Side-chain changes in a minibinder against a DUF2383 domain-containing protein

The starting design is a 66-residue minibinder that lays two helices against a DUF2383 domain-containing protein. All structures and outcomes described here are computed predictions, not measurements, and real binding may differ.

The target sequence, possibly one domain of the protein, is: MINDVELLQDICESSEMGRDSIMHVIKLTDDPGFRKTLETQLTEFANMYDTADKMLQERGSRPSSIGPVAKAASYVTATMKTLKENTPSCIAEMMIQGSTMGITKLTRQLNEYDGSDDSAARLAQKQLKTEQANIDEMKKFL

The starting binder is: SKAEEDAPEMLEIAKTFIAMAREQLVEKGDVRKADFALDLAIEVLDDVVRLIEEDREERARRGEPN

Predicted starting complex, target first:
Amino acid sequence: MINDVELLQDICESSEMGRDSIMHVIKLTDDPGFRKTLETQLTEFANMYDTADKMLQERGSRPSSIGPVAKAASYVTATMKTLKENTPSCIAEMMIQGSTMGITKLTRQLNEYDGSDDSAARLAQKQLKTEQANIDEMKKFL
Amino acid sequence: SKAEEDAPEMLEIAKTFIAMAREQLVEKGDVRKADFALDLAIEVLDDVVRLIEEDREERARRGEPN
């Protein structure tokens, strides 16, 4: 079982990863429509992070982050693929894979959630819905 | 310490990005992709510095070392 603080911290970690991933890949594409889609999703992740961070502050807590080795290592494979091919289609594929992993992880955490705070659960559900919508938008560029 | 465990592995990751950048620049002639890989290497190196600084501050707050 996990509590509301742990759930909110996981939302912060996921949103930070999503935001940081977009900040890196947007530099490699000039396609205006694809860049606009990436900027929209960047804003969504930034807003989700800020919301979860604010809720953590209200609970006397703060965001956790993934360990620095795991963070750096997570970009190696994505970078190798992006350097090989940086088309909107290739980047969209990697974004879909990342969002799918995020959905899987957050769903597992919600199943383990103790239900101590309905607002934390609602934010997690909003994140799942946003990630699913982001996948649908990315599919348009495959 | 956490920094002593993590910094060497992070440095190897930064070197991997530098090797990727060199390949893009020298073998592929792609300055933009080389710059992208270098930005990632620099970001990892900045994280190593921050990790070391945070470790030193943590130890100072605890009144260490022996």

Along the binder's first helix, Asp6, Glu9 and Met10 gather around target Val69, while Ile13, Phe17, Met20 and Gln24 follow a largely nonpolar target surface from Ala72 to Leu83. The second helix shares that surface and also reaches target His24, Lys27, Leu28 and Asp30. Each step alters the best design so far, and its changes are carried forward only if predicted binding improves.

1. A37W enlarges an alanine that grazes target Leu83, and L40H replaces a leucine resting on target His24 and Thr79. When both enter the starting design, predicted binding declines sharply. No reliable bound arrangement emerges, so crowding by tryptophan and the burial of a polar histidine are only possible explanations.

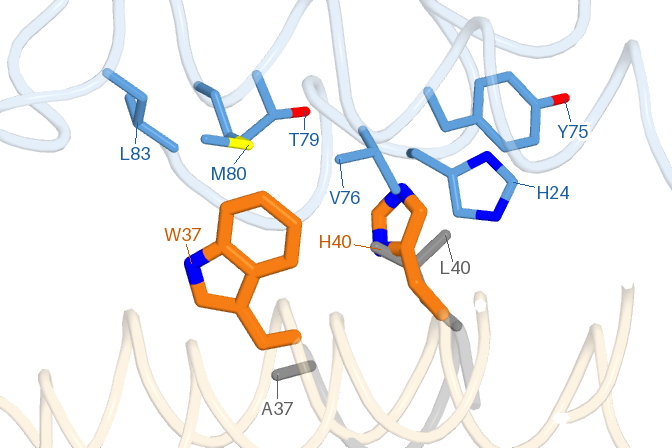
L40H and A37W near target His24, Thr79 and Leu83, with old side chains gray, new ones orange and target residues blue. In every panel, a dashed line is a polar contact in that particular model; the description keeps to bonds found in a majority of the models.

2. D6V and E9K replace two acidic residues that lie against target Val69. The likely result is a large loss in predicted affinity. The binder cannot be placed with confidence, and the old contacts with an uncharged valine do not explain why.

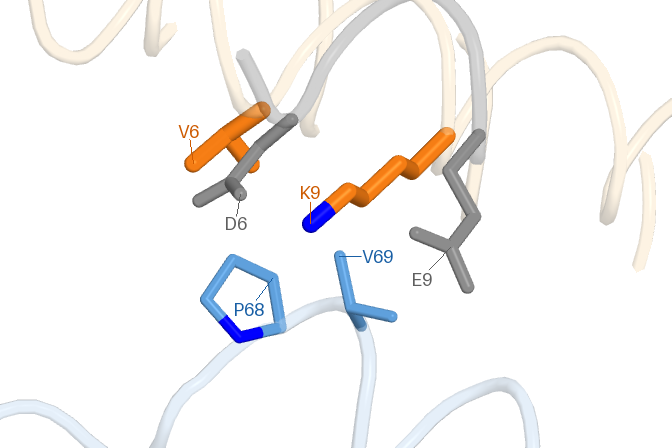
D6V and E9K beside target Pro68 and Val69.

3. T16P alters a threonine that just reaches target Val76, and E43R replaces a glutamate hydrogen-bonded to target His24. The pair leaves the binder's modelled hold far looser. Its position becomes uncertain; proline may disrupt the first helix, although the charge reversal could also contribute.

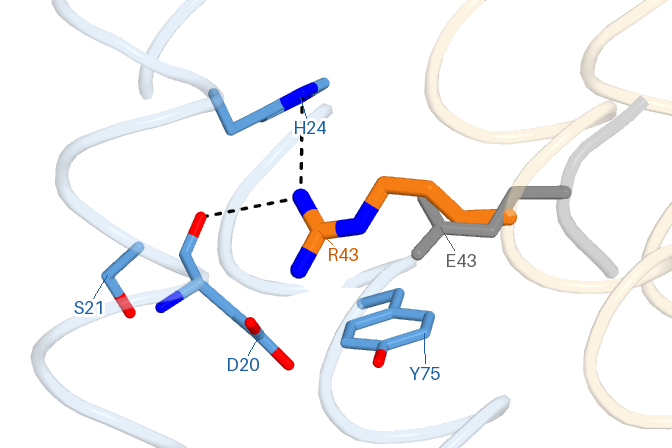
E43R with target Asp20, His24 and Tyr75.

4. R32D replaces an arginine that forms a salt bridge with target Asp30, hydrogen-bonds to the Lys27 backbone and touches Leu28. F36M removes a ring lying on target His24 and Leu28. With these changes, computed binding declines. The new contacts are unresolved, but an aspartate facing target Asp30 would plausibly turn attraction into repulsion.

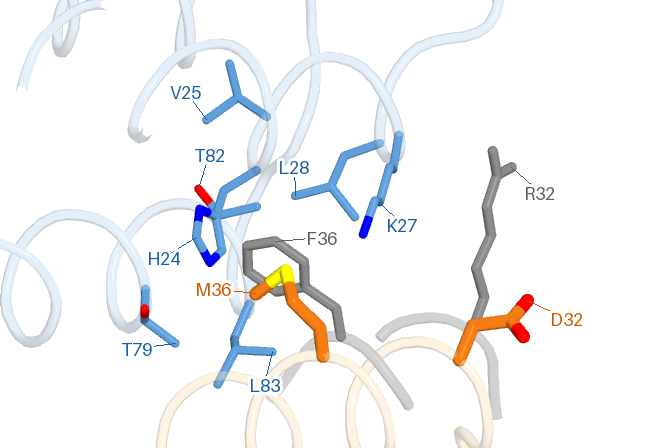
F36M and R32D with target His24, Lys27 and Leu28.

5. R32F removes the same arginine from target Lys27, Leu28 and Asp30, while L40I reshapes the side chain against target His24 and Thr79. The prediction points to a loss in affinity. No dependable complex results. Phenylalanine cannot reproduce the arginine's polar bonds, and isoleucine, branched near the backbone, may fit less easily than leucine.

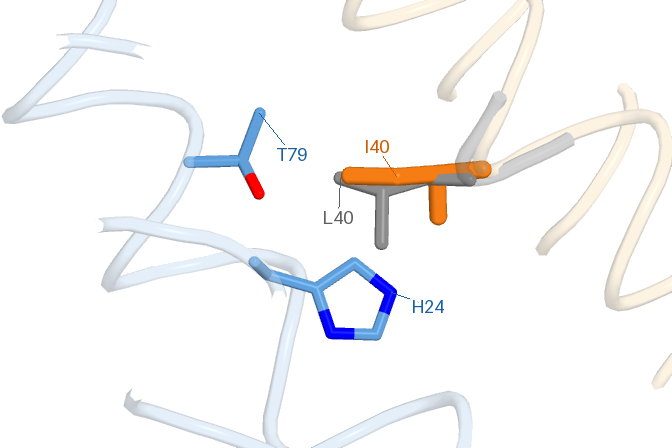
L40I beside target His24 and Thr79.

6. E9Q neutralizes the glutamate on target Val69, and F36P replaces the ring on target His24 and Leu28. Together they leave the predicted hold much weaker. The binder finds no clear placement, perhaps because proline both removes aromatic packing and interrupts the second helix's backbone hydrogen bonds.

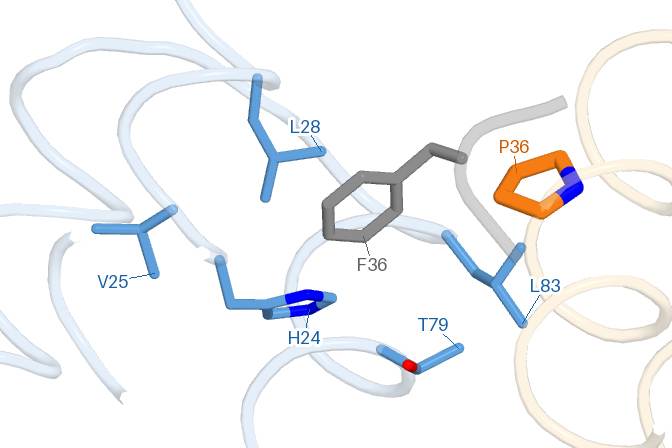
F36P with target His24, Leu28 and Leu83.

7. L40M replaces the leucine on target His24 and Thr79, and P65N alters a loop residue with no lasting target contact. When they are introduced, predicted binding improves greatly, and both are carried forward. Binder Met40 lies against target His24 and Tyr75, and binder Glu43 gains packing against that histidine. Since Asn65 of the binder also lacks a steady contact, the flexible, unbranched methionine is the likelier cause, though it is not tested alone.

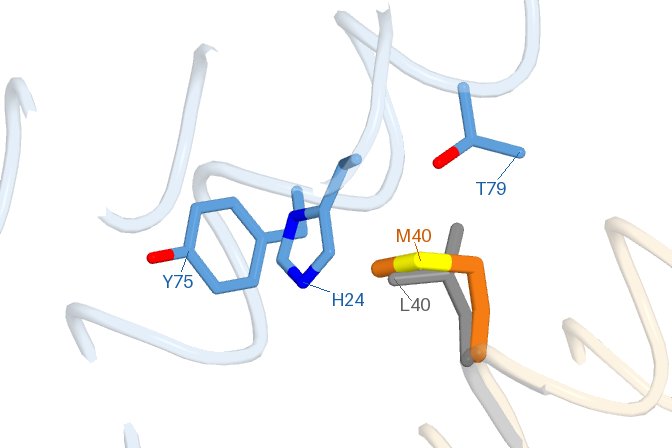
L40M among target His24, Tyr75 and Thr79.

8. F36Y adds a hydroxyl to a ring that now touches target His24, Lys27, Leu28, Thr79 and Leu83; R61H changes a residue outside the interface. There is probably no real difference in predicted affinity, and the pair is not kept. Tyrosine retains those contacts and adds target Thr82, while the new histidine stays unengaged. The site appears to accept either ring.

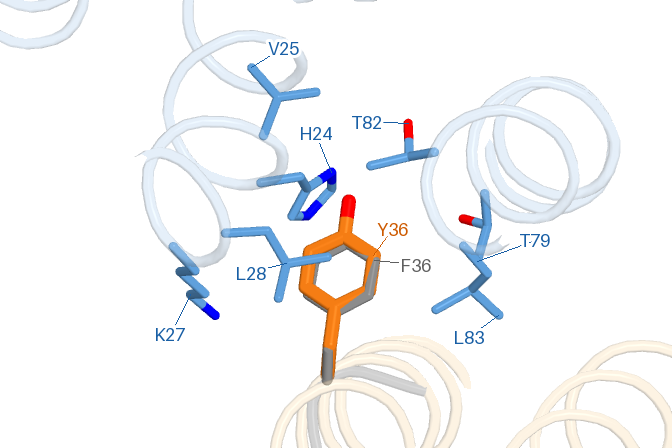
F36Y with target His24, Leu28, Thr82 and Leu83.

9. K33S shortens a lysine that lies along target Leu28 and Leu83 and hydrogen-bonds to the latter's backbone. L51I alters a leucine that brushes target Pro68. These changes leave the computed hold far looser. Isoleucine remains marginal, serine scarcely reaches target Leu83, and binder Phe36 loses target Lys27. The loss probably reflects the lysine's reach, which supplies both nonpolar packing and a hydrogen bond.

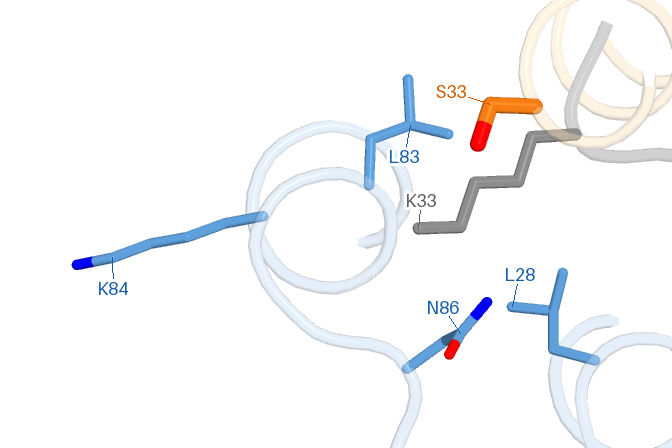
K33S near target Leu28, Leu83 and Asn86.

10. K33H replaces that lysine on target Leu28 and Leu83, and D47E lengthens an aspartate in slight contact with target Lys71. With both in place, predicted binding falls steeply. The bound geometry is uncertain, but histidine may be too short and rigid to imitate lysine.

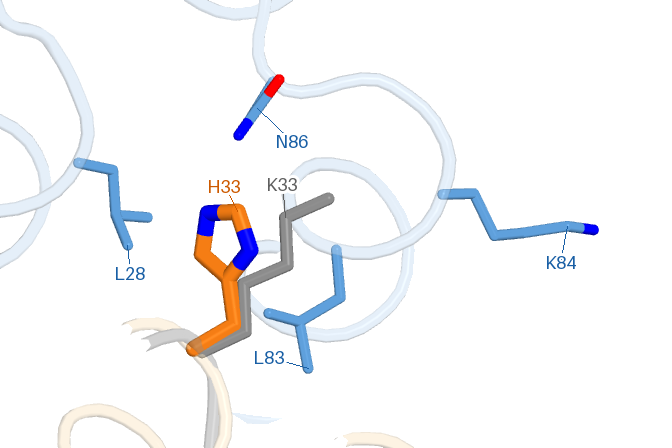
K33H near target Leu28, Leu83 and Asn86.

11. D39W replaces an aspartate salt-bridged to target Lys27, and E43Y replaces the glutamate that touches and hydrogen-bonds to target His24. The expected result is a large loss in affinity. Tyrosine hydrogen-bonds to target Asp20 and meets His24, Lys71 and Tyr75, but tryptophan finds no steady partner, and binder Gln24 loses target Leu83. The new contacts apparently fail to compensate for the lost ones, including the salt bridge.

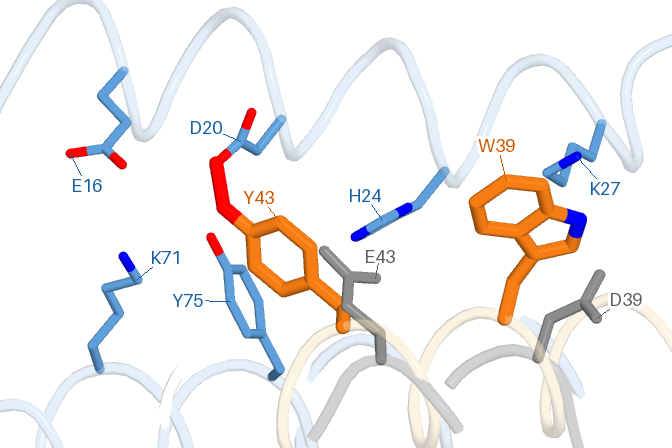
E43Y and D39W with target Asp20, His24, Lys27 and Tyr75.

12. Q24N shortens a glutamine resting on target Leu83, and A37F enlarges the alanine that skims the same leucine. The pair leaves the modelled hold much looser. No trustworthy arrangement is found. As in step 1, a large ring at binder position 37 may lack room, though neither step isolates it.

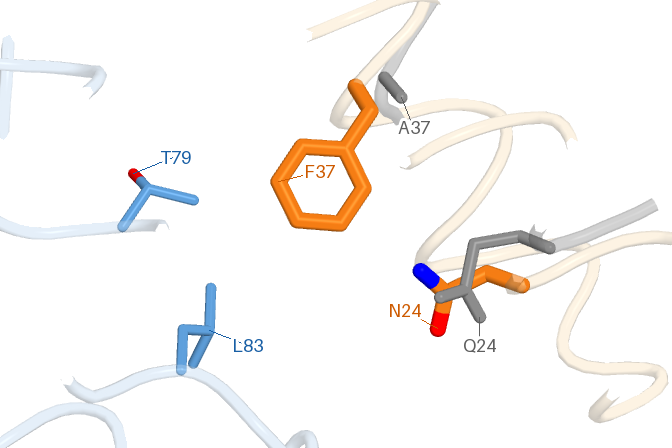
A37F and Q24N beside target Thr79 and Leu83.

13. R32L replaces the arginine engaging target Lys27, Leu28 and Asp30, and E43H replaces the glutamate bonded to target His24. When these enter the best design so far, computed binding declines sharply. Leucine makes no stable contact, histidine touches target His24 without a hydrogen bond, and binder Phe36 loses target Lys27. As in steps 4 and 5, losing the arginine's polar bonds is a plausible cause.

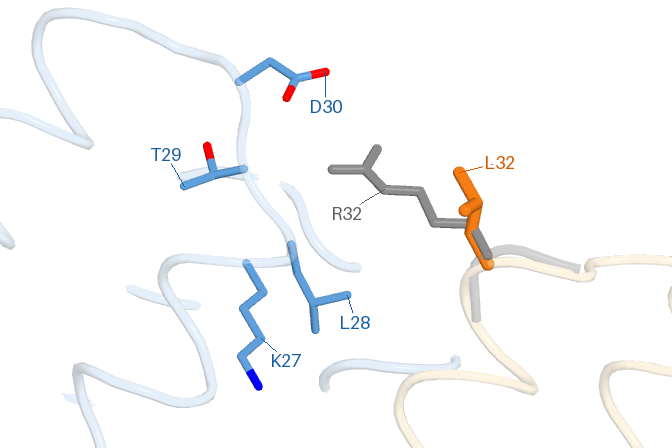
R32L with target Lys27, Leu28 and Asp30.

14. K33Y replaces the lysine bonded to the backbone of target Leu83, and F36I replaces the ring spanning target His24, Lys27, Leu28, Thr79 and Leu83. The likely outcome is a large drop in predicted affinity. The complex is poorly defined, perhaps because isoleucine cannot cover the ring's surface and tyrosine cannot follow the lysine's path.

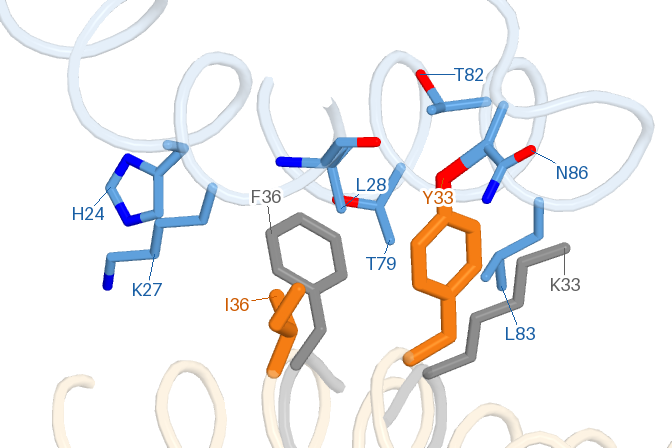
K33Y and F36I with target His24, Leu28 and Leu83.

15. K33A trims the lysine on target Leu28 and Leu83, while F36I again removes the ring that shares those leucines. They leave the expected hold far weaker. Placement is again unreliable. Small and large residues at binder position 33 fare alike, so tyrosine's bulk alone is unlikely to explain step 14; losing the lysine, the ring or both could explain each result.

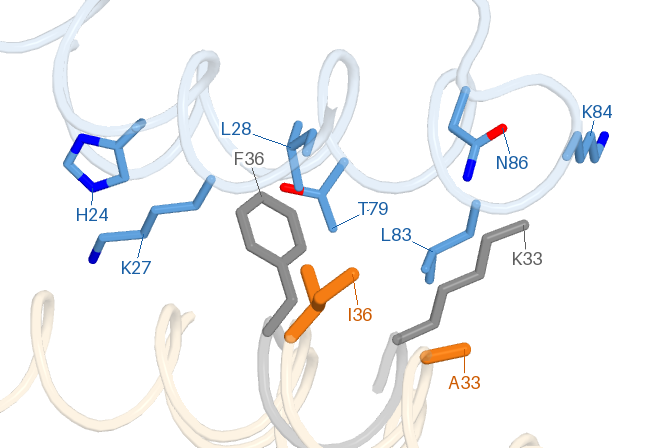
F36I and K33A with target His24, Leu28 and Leu83.

16. I13A shrinks an isoleucine on target Ala72 and Ala73, and F17M replaces a ring on target Tyr75, Val76 and Thr79. When they are introduced, predicted binding improves, and both are kept. Alanine retains only target Ala72, while methionine keeps the ring's partners. Binder Met20 gains target Thr79, binder Phe36 trades target Lys27 for Thr82, and binder Glu43 adds a hydrogen bond to target Tyr75. Smaller side chains may let the helices settle more snugly, though the credit cannot be divided.

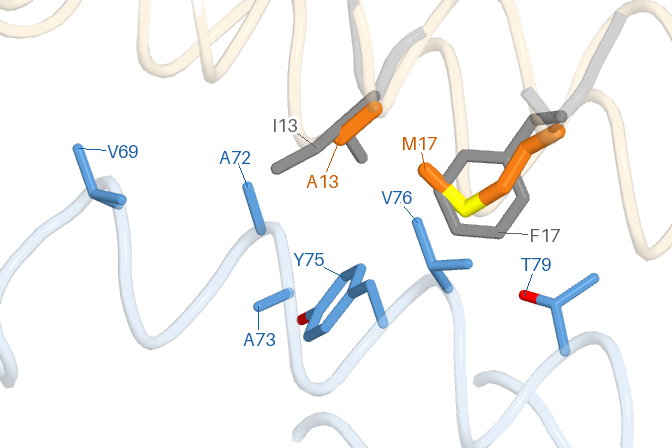
F17M and I13A along target Ala72, Ala73, Tyr75, Val76 and Thr79.

17. M10Q replaces a methionine on target Pro68 and Val69, and M40A truncates the one on target His24 and Tyr75. The prediction indicates a large loss in affinity. New contacts cannot be assigned, but both changes remove nonpolar surface that probably helps seat the binder.

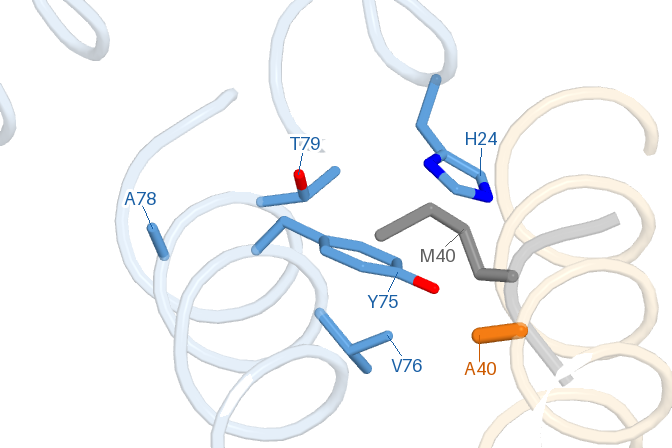
M40A with target His24, Tyr75 and Thr79.

18. M10R places a charge where methionine meets target Pro68 and Val69, and K33G removes the side chain that touches and hydrogen-bonds to target Leu83. The pair leaves the computed hold far looser. No convincing complex emerges. Arginine may suit the nonpolar patch poorly, while glycine gives up the lysine's contacts and may destabilize the helix.

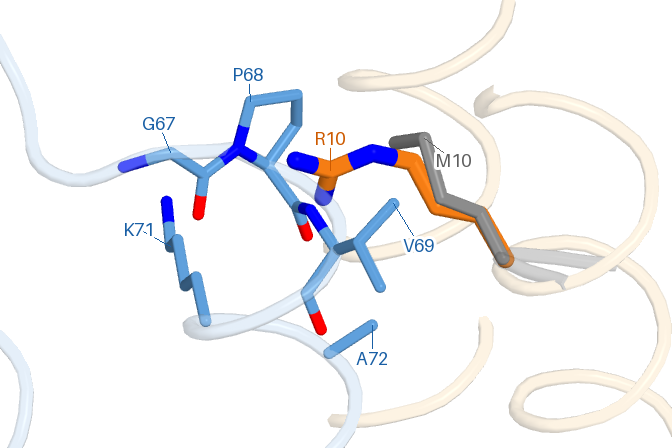
M10R, laid onto the earlier design's pose, near target Pro68 and Val69.

19. F36Y modifies the ring on target His24, Leu28, Thr79, Thr82 and Leu83, and E43L replaces a glutamate that touches and hydrogen-bonds to target His24 and Tyr75. When both are introduced, predicted binding improves greatly, and they are retained. Tyrosine adds target Val25 to the ring's contacts, and leucine lies against target Asp20, His24 and Tyr75. Binder Asp39 now touches and hydrogen-bonds to target His24, and binder Asp6 gains target Pro68. The little-changed outcome with F36Y in step 8 points toward E43L, although the background differs and the two may cooperate. Leucine may offer the target's rings a compact nonpolar surface while the aspartate takes over the bond to histidine.

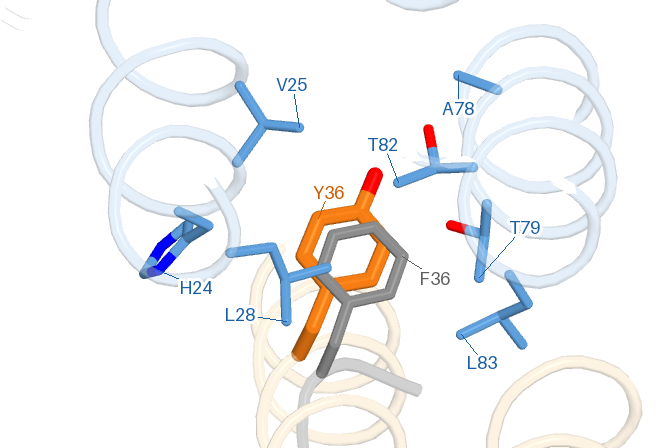
F36Y with target His24, Val25, Leu28, Thr79, Thr82 and Leu83.

The best design overall comes from step 19. It carries I13A, F17M, F36Y, L40M, E43L and P65N, has a confidently modelled interface, and is predicted to bind far better than the starting design.

Its sequence is: SKAEEDAPEMLEAAKTMIAMAREQLVEKGDVRKADYALDMAILVLDDVVRLIEEDREERARRGENN

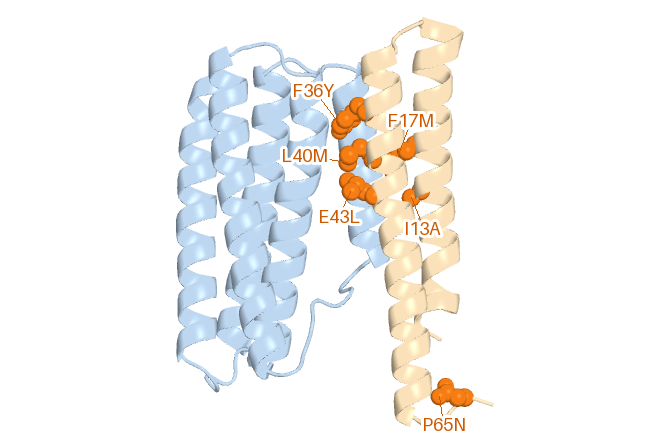
The whole final complex, with the target pale blue, the binder pale orange and side chains that differ from the start as orange spheres.

The predictions favor a binder that covers target His24, Leu28 and the surface from Tyr75 to Leu83 with well-fitted, largely nonpolar side chains. On the binder's second helix, this means an aromatic ring at position 36, methionine at 40 and leucine at 43, the last tested only alongside Tyr36. On the first helix, they favor a small residue at 13 paired with a flexible methionine at 17, and keeping Met10 against target Pro68 and Val69.

Around this core, the favored designs preserve polar anchors: binder Arg32 to target Asp30 and the Lys27 backbone, binder Lys33 to the backbone of target Leu83, and binder Asp39 to target Lys27. In the final model, binder Asp35, Asp47, Arg50 and Glu57 also form salt bridges with target Lys27, Lys71, Glu16 and Arg62, respectively, though no step establishes their value. Because changes always come in pairs, preferences at single positions remain inferences. Within that limit, the predictions argue against replacing the anchors at binder positions 32, 33 and 39, placing large rings at 37, giving up nonpolar packing at 10, 36 or 40, and putting proline or glycine within the contacting helices.